Researcher: The target is a thioredoxin-dependent peroxiredoxin from a Spirochaetota bacterium.

Target sequence: MNENYVPAEGKKAPAFTLPDAEGNKISLSSMKGKWIILYFYPKDNTSGCTAEAVDFTASLPEINKMNGVVVGISPDSCKNHQRFIQKHDLQVTLLSDEEKTVLQKYGVWKPKKMYGNEYYGVIRTTFLIDDKGIIRFIWNNVKVNGHADDVKFKLAELQR

Starting minibinder: SLRALYESYRARMRFILRVFRRLLGGPYEGEEGRRRRRSNVEAMNRVIANQTASYLREVRLALQ

In silico complex, binder last:
């Protein structure tokens, strides 16, 4: 894996094309002209990931008024995403990265430790990408509590 | 306006309660069911707290 291409504020967001919950291929470039809140999370239907997705959905009216969209990426399958969306009435776009290539490209697929065992997983991370595809802010090691609100206010701040 | 902020907050709360009322209604059976129910309760409490804090932040900024 090429670790030299770590995304950073002021740089173009790495390109991707991934399937949404219905299997439609969605590319980063297809969303040009909008501000993109691109968040990476470990797994559908966990307490934290559920709260994060529901928080973003609840914030969508305000985010949409600022020409923003919310896109989540996880290694879950399209079918898992479909069930997750239906179960929680989510309105955010969820993209499936089962191959973990985009997770690796964004530098969020990293070793973790649980009870002394090491395994790879997603570090909860959010990128705020402007309407020209440039990364304007990065939240690393996101704590879910208050995060959607912080993103909403940062989006407003950067558009002033 | 403060009225608009309150109405937005009410709309967010109605959405949250609709989602979680459905989810907390079950069925929840056995140890797996208890774990699932605890997870949904945790998610609900987090979301309610987050959106309430967001509303209070919005109100504080509007009063400056």
């Amino acid at each position: 894996m090429n670790e030299n291409y770590v995304p950073a504020e002021g740089k173009k967001a790495p390109a991707f094309t991934l399937p949404d919950a219905e299997g439609n291929k969605i590319s980063l470039s297809s969303m040009k002209g909008k501000w993109i809140i691109l968040y990476f999370y470990p797994k559908d239907n966990t307490s934290g990931c559920t709260a994060e997705a529901v928080d973003f959905t609840a914030s969508l009216p305000e985010i949409n008024k600022m020409n923003g969209v919310v896109v989540g990426i996880s290694p879950d399958s399209c079918k898992n995403h479909q069930r997750f969306i239906q179960k929680h009435d989510l309105q955010v776009t969820l993209l499936s990265d089962e191959e973990k290539t985009v997770l690796q490209k964004y530098g969020v697929w990293k070793p973790k430790k649980m009870y002394g065992n090491e395994y790879y997983g997603v570090i909860r991370t959010t990128f705020l990408i402007d309407d020209k595809g440039i990364i304007r802010f990065i939240w690393n090691n996101v704590k879910v509590n208050g995060h959607a609100d912080d993103v909403k206010f940062k989006l407003a701040e950067l558009q002033r | 306006s403060l009225r608009a902020l309150y109405e937005s907050y009410r709309a967010r709360m109605r959405f949250i309660l609709r989602v979680f009322r459905r989810l907390l209604g079950g069925p929840y059976e056995g140890e797996e069911g208890r774990r699932r129910r605890r997870s949904n309760v945790e998610a609900m409490n987090r979301v309610i707290a987050n959106q309430t804090a967001s509303y209070l932040r919005e109100v504080r900024l509007a009063l400056q």

Modeller: All structures and binding effects here are model predictions, so experiments might show something different.

Researcher: The binder's Ala43 rests on target Thr50. Its Glu58 forms a salt bridge with target Lys152 and touches Phe153, but lies near the like-charged Glu62. How would you describe the impact of Ala43Ile/Glu58Val on binding?

Modeller: Negative, most likely, and no reliable binding pose is predicted. Isoleucine may crowd the target, or the lost salt bridge may matter, but the two replacements cannot be separated. The starting design remains our template, the best so far, from which each mutant is made.

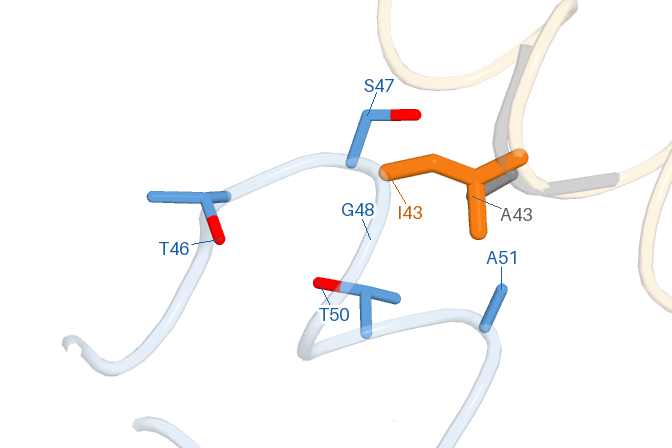
Ala43Ile is overlaid on the template's pose near target Ser47, Thr50 and Ala51, with the old side chain gray, the new one orange and target residues blue. The close-ups each come from a single predicted structure, whose polar contacts are dashed; only those that persist from model to model count as bonds in the text.

Researcher: Asn50, on the binder's second helix, hydrogen-bonds to target Asp55 and the Gly146 backbone, and lies against Asn145. Is Asn50Leu an upgrade?

Modeller: No, a large predicted downgrade, with no dependable placement on the target. Leucine is similar in size, but its side chain cannot form hydrogen bonds, which this polar spot probably needs.

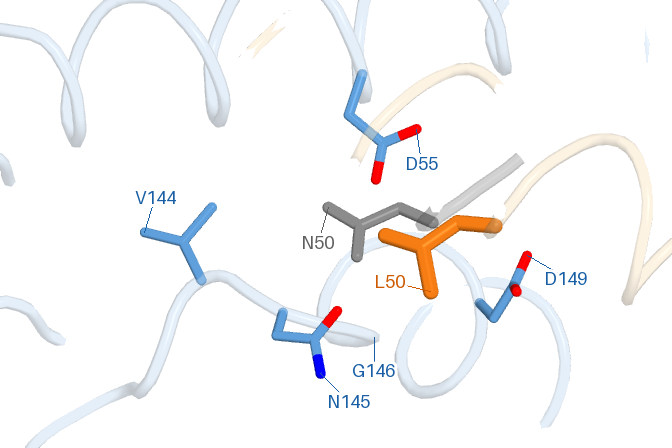
Asn50Leu is shown with target Asp55, Asn145 and Gly146.

Researcher: Phe15, on the binder's first helix, covers target Val54, Thr57, Ala58 and Asp89. Arg57, on the second, pairs with target Asp149 and Asp150 and leans on Phe153. Briefly: Phe15Trp/Arg57Gln and binding?

Modeller: The pair is predicted to impair it severely, leaving the pose uncertain. Tryptophan may be too bulky, while glutamine gives up the charge facing two aspartates. Either could be responsible.

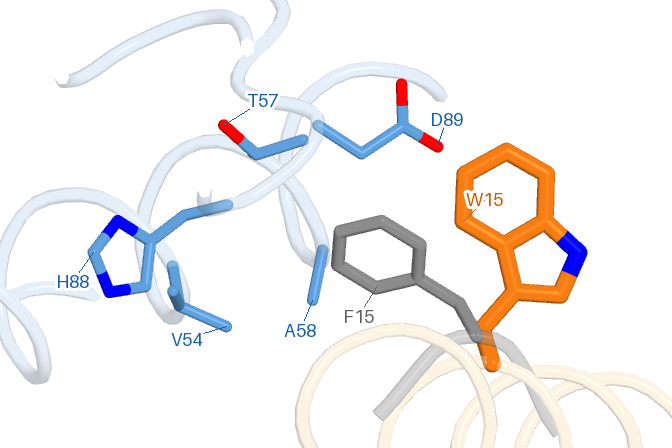
Phe15Trp is overlaid on the template's pose beside target Val54, Thr57, Ala58 and Asp89.

Researcher: Binder Arg12 touches target Ala58 and sits near the similarly positive Lys152. Binder Val47 nestles against target Ala51, Val54 and Asp55. What is the impact of Arg12Trp/Val47His?

Modeller: Strongly negative, most likely. No convincing complex is predicted. Any relief from charge repulsion may be outweighed by having to fit two larger rings against the target helix.

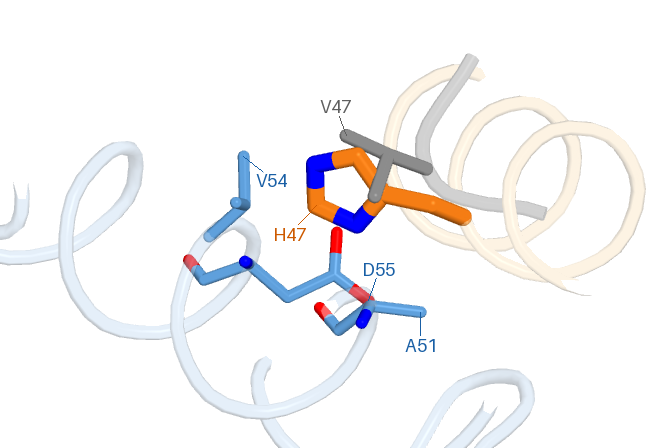
Val47His is overlaid on the template's pose near target Ala51, Val54 and Asp55.

Researcher: Is Val47Lys alone, against those same three target residues, an upgrade?

Modeller: No, a major downgrade in the prediction, without a settled pose. Although target Asp55 offers an opposite charge, the site seems to need valine's compact, nonpolar shape against Ala51 and Val54. Burying a lysine there would mean stripping water from its charge.

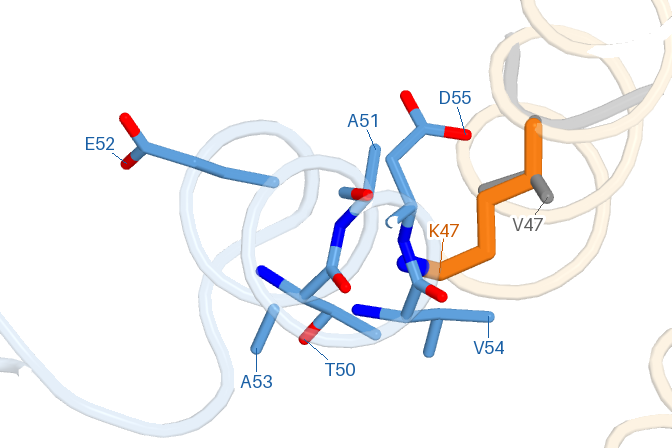
Val47Lys is overlaid on the template's pose beside target Ala51, Glu52, Val54 and Asp55.

Researcher: Back to binder Arg57, which meets target Asp149, Asp150 and Phe153. Briefly: Arg57Leu and binding?

Modeller: It greatly impairs predicted binding, and the contacts become uncertain. Leucine could in principle lie against the aromatic ring, but it cannot replace the two salt bridges, which is the likely cost.

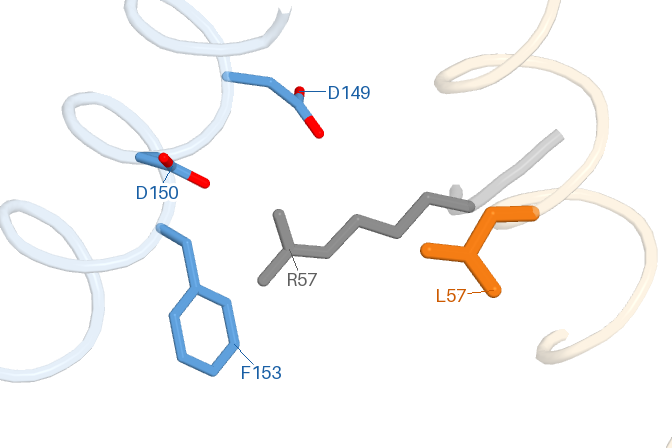
Arg57Leu is shown with target Asp149, Asp150 and Phe153.

Researcher: Gly26, in the binder's loop, has no consistent target contact, and Asn40, on its second helix, only grazes target His88. How would you describe the impact of Gly26Glu/Asn40Tyr?

Modeller: Strongly positive, the prediction says, so this mutant becomes the template. Tyr40 hydrogen-bonds to the backbone of target Asn45, and Glu26 just reaches target Lys87.

Other contacts shift too. Binder Arg46 gains contact with target Asn145, binder Asn50 settles against target Gly146, and binder Gln51 hydrogen-bonds to target Ser59. Binder Leu23, Glu42 and Ala43 lose their respective contacts with target Lys87, Ser47 and Thr50. Tyrosine's reach and glutamate's attraction to lysine may both help, but neither can take sole credit.

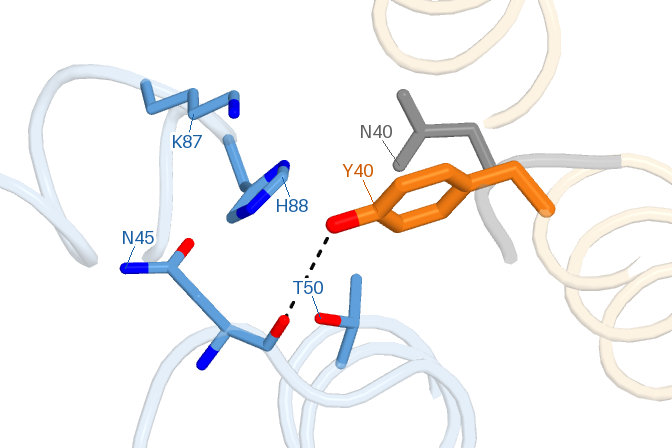
Asn40Tyr is shown with target Asn45, Thr50, Lys87 and His88.

Researcher: In this template, binder Phe15 still covers target Val54, Thr57, Ala58 and Asp89. Is Phe15His an upgrade?

Modeller: No, a steep predicted downgrade, with no trustworthy pose. Histidine keeps a flat ring, but a smaller, more polar one, probably a poor partner for the methyl groups of the target's valine, threonine and alanine.

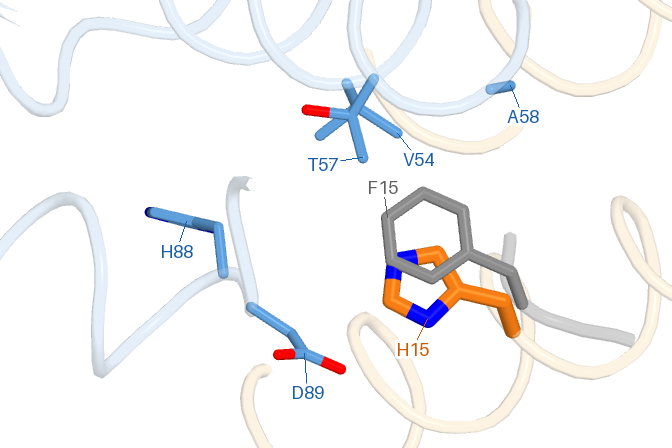
Phe15His is shown with target Val54, Thr57, Ala58 and Asp89.

Researcher: Pair that with a replacement at binder Arg46, which rests on target Asn145. Briefly: Phe15His/Arg46Glu and binding?

Modeller: They are expected to impair it badly, again without a clear pose. Histidine alone already does that, so we learn only that the charge reversal fails to rescue it.

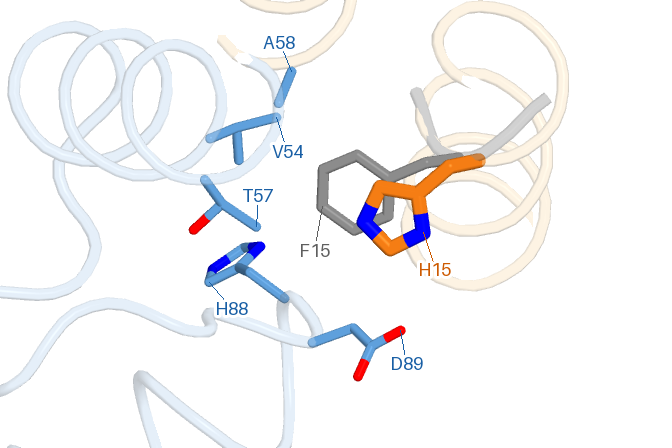
Phe15His, from the double mutant, is shown near target Val54, Thr57 and Ala58.

Researcher: Binder Val47 now touches target Ala51 and Asp55, while binder Phe15 covers its usual patch. What is the impact of Phe15Arg/Val47Ala?

Modeller: Very negative, most likely, with no reliable arrangement predicted. Arginine brings charge onto a largely nonpolar surface and alanine may leave a gap, though their separate costs are unknown here.

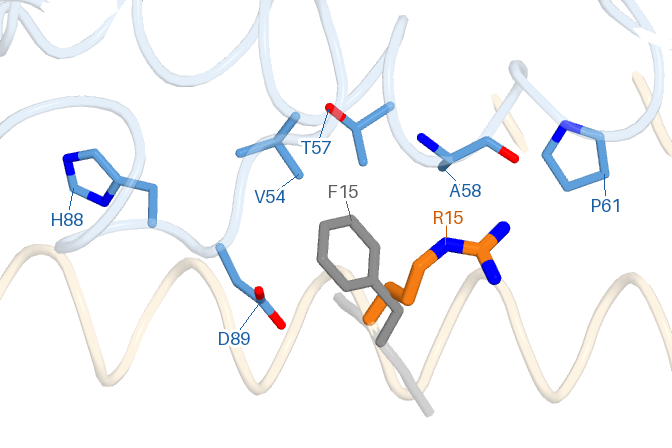
Phe15Arg is overlaid on the template's pose near target Val54, Thr57, Ala58 and Asp89.

Researcher: The target patch under binder Phe15 includes Asp89. Is Phe15Arg by itself an upgrade?

Modeller: No, a large computed downgrade, and the pose stays unresolved even with binder Val47 intact. A possible salt bridge to target Asp89 apparently cannot make up for the phenyl ring's packing.

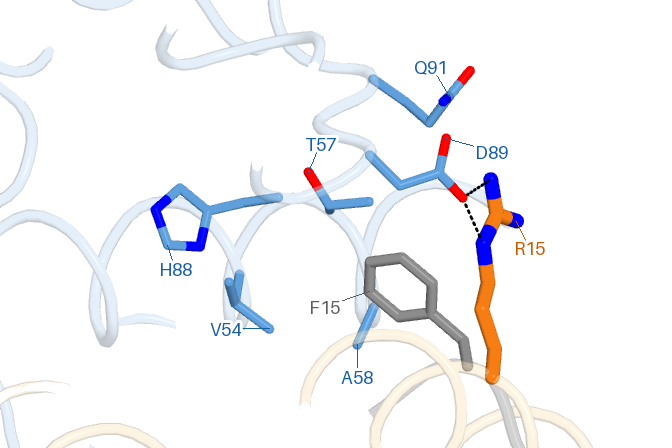
Phe15Arg is shown with target Val54, Ala58, His88 and Asp89.

Researcher: Arg22, on the binder's first helix, only brushes target Lys87, His88 and Asp89 in this template. Briefly: Arg22Asn and binding?

Modeller: It impairs predicted binding. Asn22 makes no lasting contact with the target. Arginine's length and its attraction to target Asp89 may be useful even when direct contact is light.

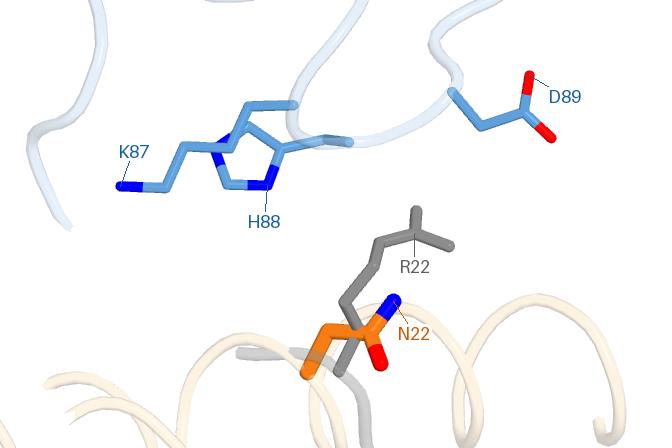
Arg22Asn is shown with target Lys87, His88 and Asp89.

Researcher: Binder Gln51 hydrogen-bonds to target Asp55 and Ser59 and touches Ala58. Binder Arg57 now pairs with target Asp149 and rests on Phe153. How would you describe Gln51Glu/Arg57Leu?

Modeller: Sharply negative, most likely, with no credible pose predicted. Glutamate would lose the amide's hydrogen-bond donor and face the negative target Asp55. However, Arg57Leu alone is very damaging in the earlier template, so the glutamate's share is unclear.

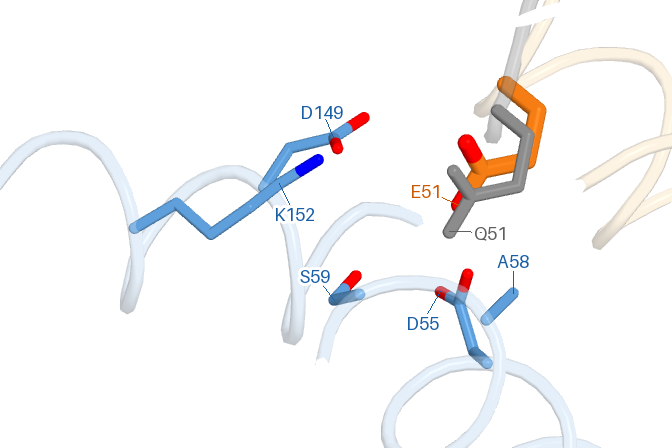
Gln51Glu is shown with target Asp55, Ala58 and Ser59.

Researcher: Is Arg57Met, at that same contact with target Asp149 and Phe153, an upgrade?

Modeller: No, a predicted downgrade. Met57 keeps no stable contact, even with target Phe153. Taken with the leucine result, this suggests that a nonpolar chain is not enough, and that the salt bridge helps hold arginine against the ring.

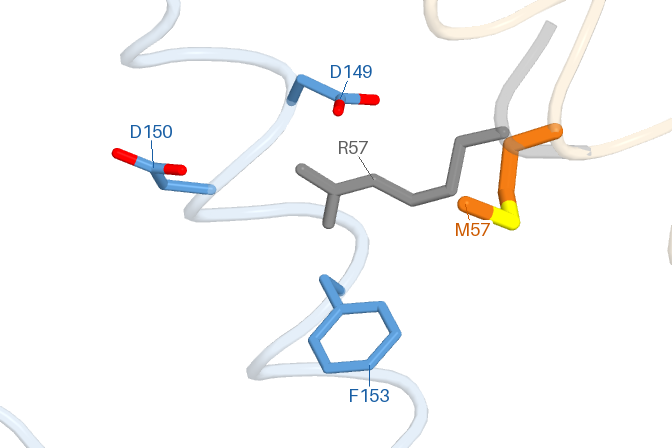
Arg57Met is shown with target Asp149, Asp150 and Phe153.

Researcher: Return to binder Phe15, over target Val54, Thr57, Ala58 and Asp89. Briefly: Phe15Leu and binding?

Modeller: It impairs modelled binding, though less than histidine or arginine does. Leu15 keeps target Thr57 and Ala58 but loses Val54 and Asp89, while binder Arg22 gains a hydrogen bond to the backbone of target Gln86. Nonpolar character seems to preserve the pose, with the broad phenyl ring fitting better.

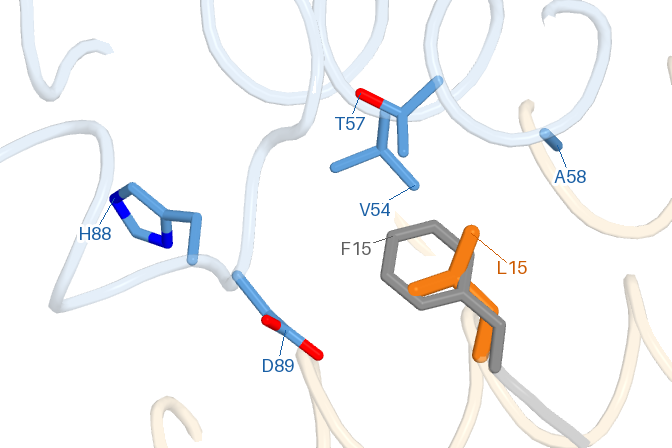
Phe15Leu is shown with target Val54, Thr57, Ala58 and Asp89.

Researcher: On the binder's second helix, Met44 has no regular target contact, and Arg46 lies against target Asn145. What is the impact of Met44Tyr/Arg46Ala?

Modeller: Positive, by the prediction, and both replacements enter the template. Tyr44 has no regular contact either, Ala46 only skims target Asn145, and binder Leu61 regains contact with target Phe153. These contacts do not readily explain the gain or show which replacement supplies it.

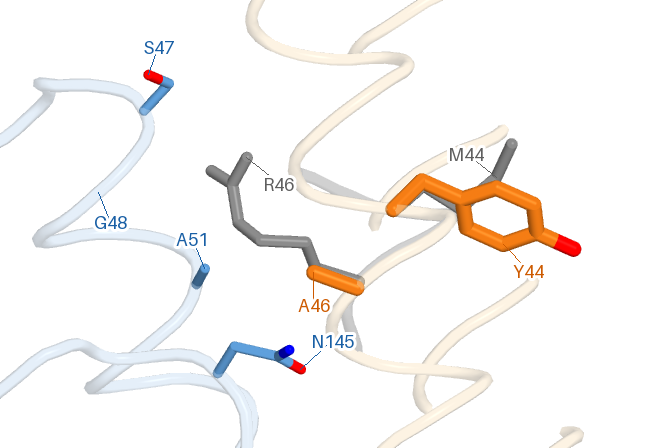
Met44Tyr/Arg46Ala is shown with target Ser47, Ala51 and Asn145.

Researcher: Binder Val47 still sits against target Ala51 and Asp55. Is Val47Pro an upgrade?

Modeller: No, a severe predicted downgrade, and the binder cannot be placed with confidence. Proline is compact and nonpolar, but lacks the backbone hydrogen that a helix needs. It probably distorts the stretch carrying binder Asn50 and Gln51.

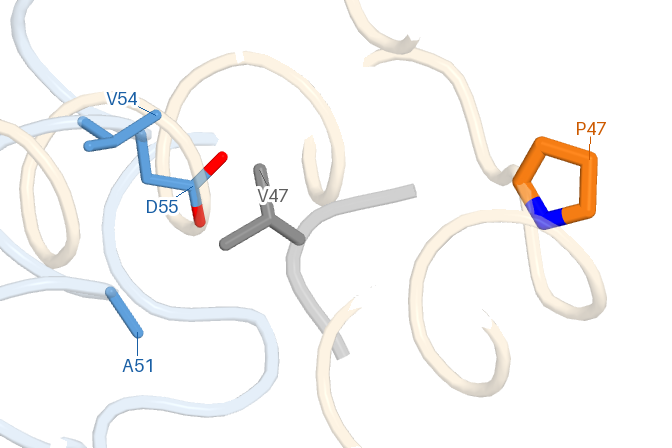
Val47Pro is overlaid on the template's pose near target Ala51, Val54 and Asp55.

Researcher: Binder Glu58 forms a salt bridge with target Lys152. Briefly: Glu58Ser and binding?

Modeller: It improves predicted binding and joins the template. Ser58 only lightly touches target Lys152 and Phe153. Farther away, binder Ser39 gains a hydrogen bond to the backbone of target Ser47, and binder Tyr44 settles against target His88.

Removing a negative charge near target Glu62 may help, or a small polar residue may let the helix seat better. Valine also removes that charge in the unfavorable Ala43Ile/Glu58Val mutant, but the accompanying isoleucine obscures its effect.

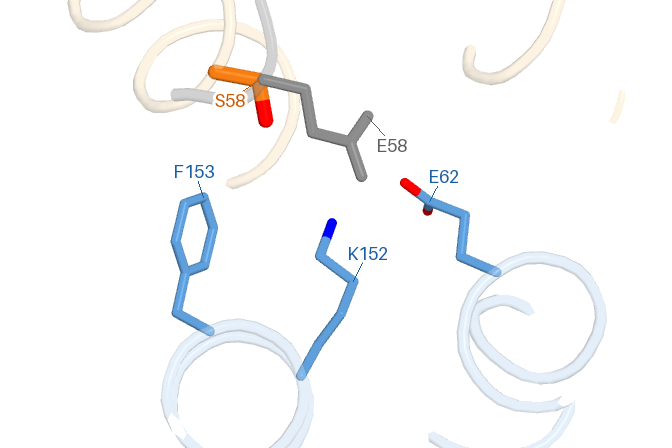
Glu58Ser is shown with target Glu62, Lys152 and Phe153.

Researcher: Which design comes out best overall?

Modeller: The one carrying Gly26Glu/Asn40Tyr/Met44Tyr/Arg46Ala/Glu58Ser. It is predicted to be far better than the start, with a confidently modelled interface.

Its sequence: SLRALYESYRARMRFILRVFRRLLGEPYEGEEGRRRRRSYVEAYNAVIANQTASYLRSVRLALQ

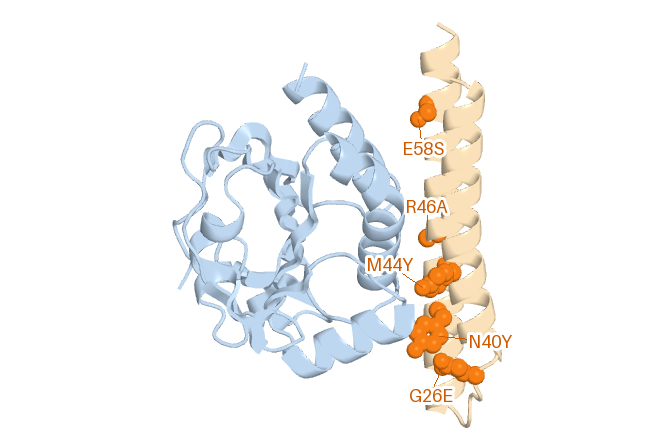
The whole final complex shows the target in pale blue and the binder in pale orange, with side chains that differ from the start as orange spheres.

Researcher: What does this target want from a binder?

Modeller: The predictions favor well-fitted nonpolar side chains against the target helix from Ala51 to Ala58: phenylalanine at binder position 15 and valine at 47. Beside them, they favor keeping the binder's neutral amides, Asn50 and Gln51, which hydrogen-bond to target Asp55, although only Asn50 is tested alone. They also favor long, positive side chains at the edges, with binder Arg57 facing target Asp149 and Asp150, and binder Arg22 facing target Asp89.

The gains come from around that core. In the final model, binder Glu26 forms a salt bridge with target Lys87, and binder Tyr40 and Tyr44 both lie against target His88. These replacements and Arg46Ala arrive in pairs, so only the small serine at binder position 58 earns individual credit.

The predictions argue against histidine, arginine or leucine at binder position 15, lysine or proline at 47, leucine at 50, and trading either edge arginine for the neutral residues tried.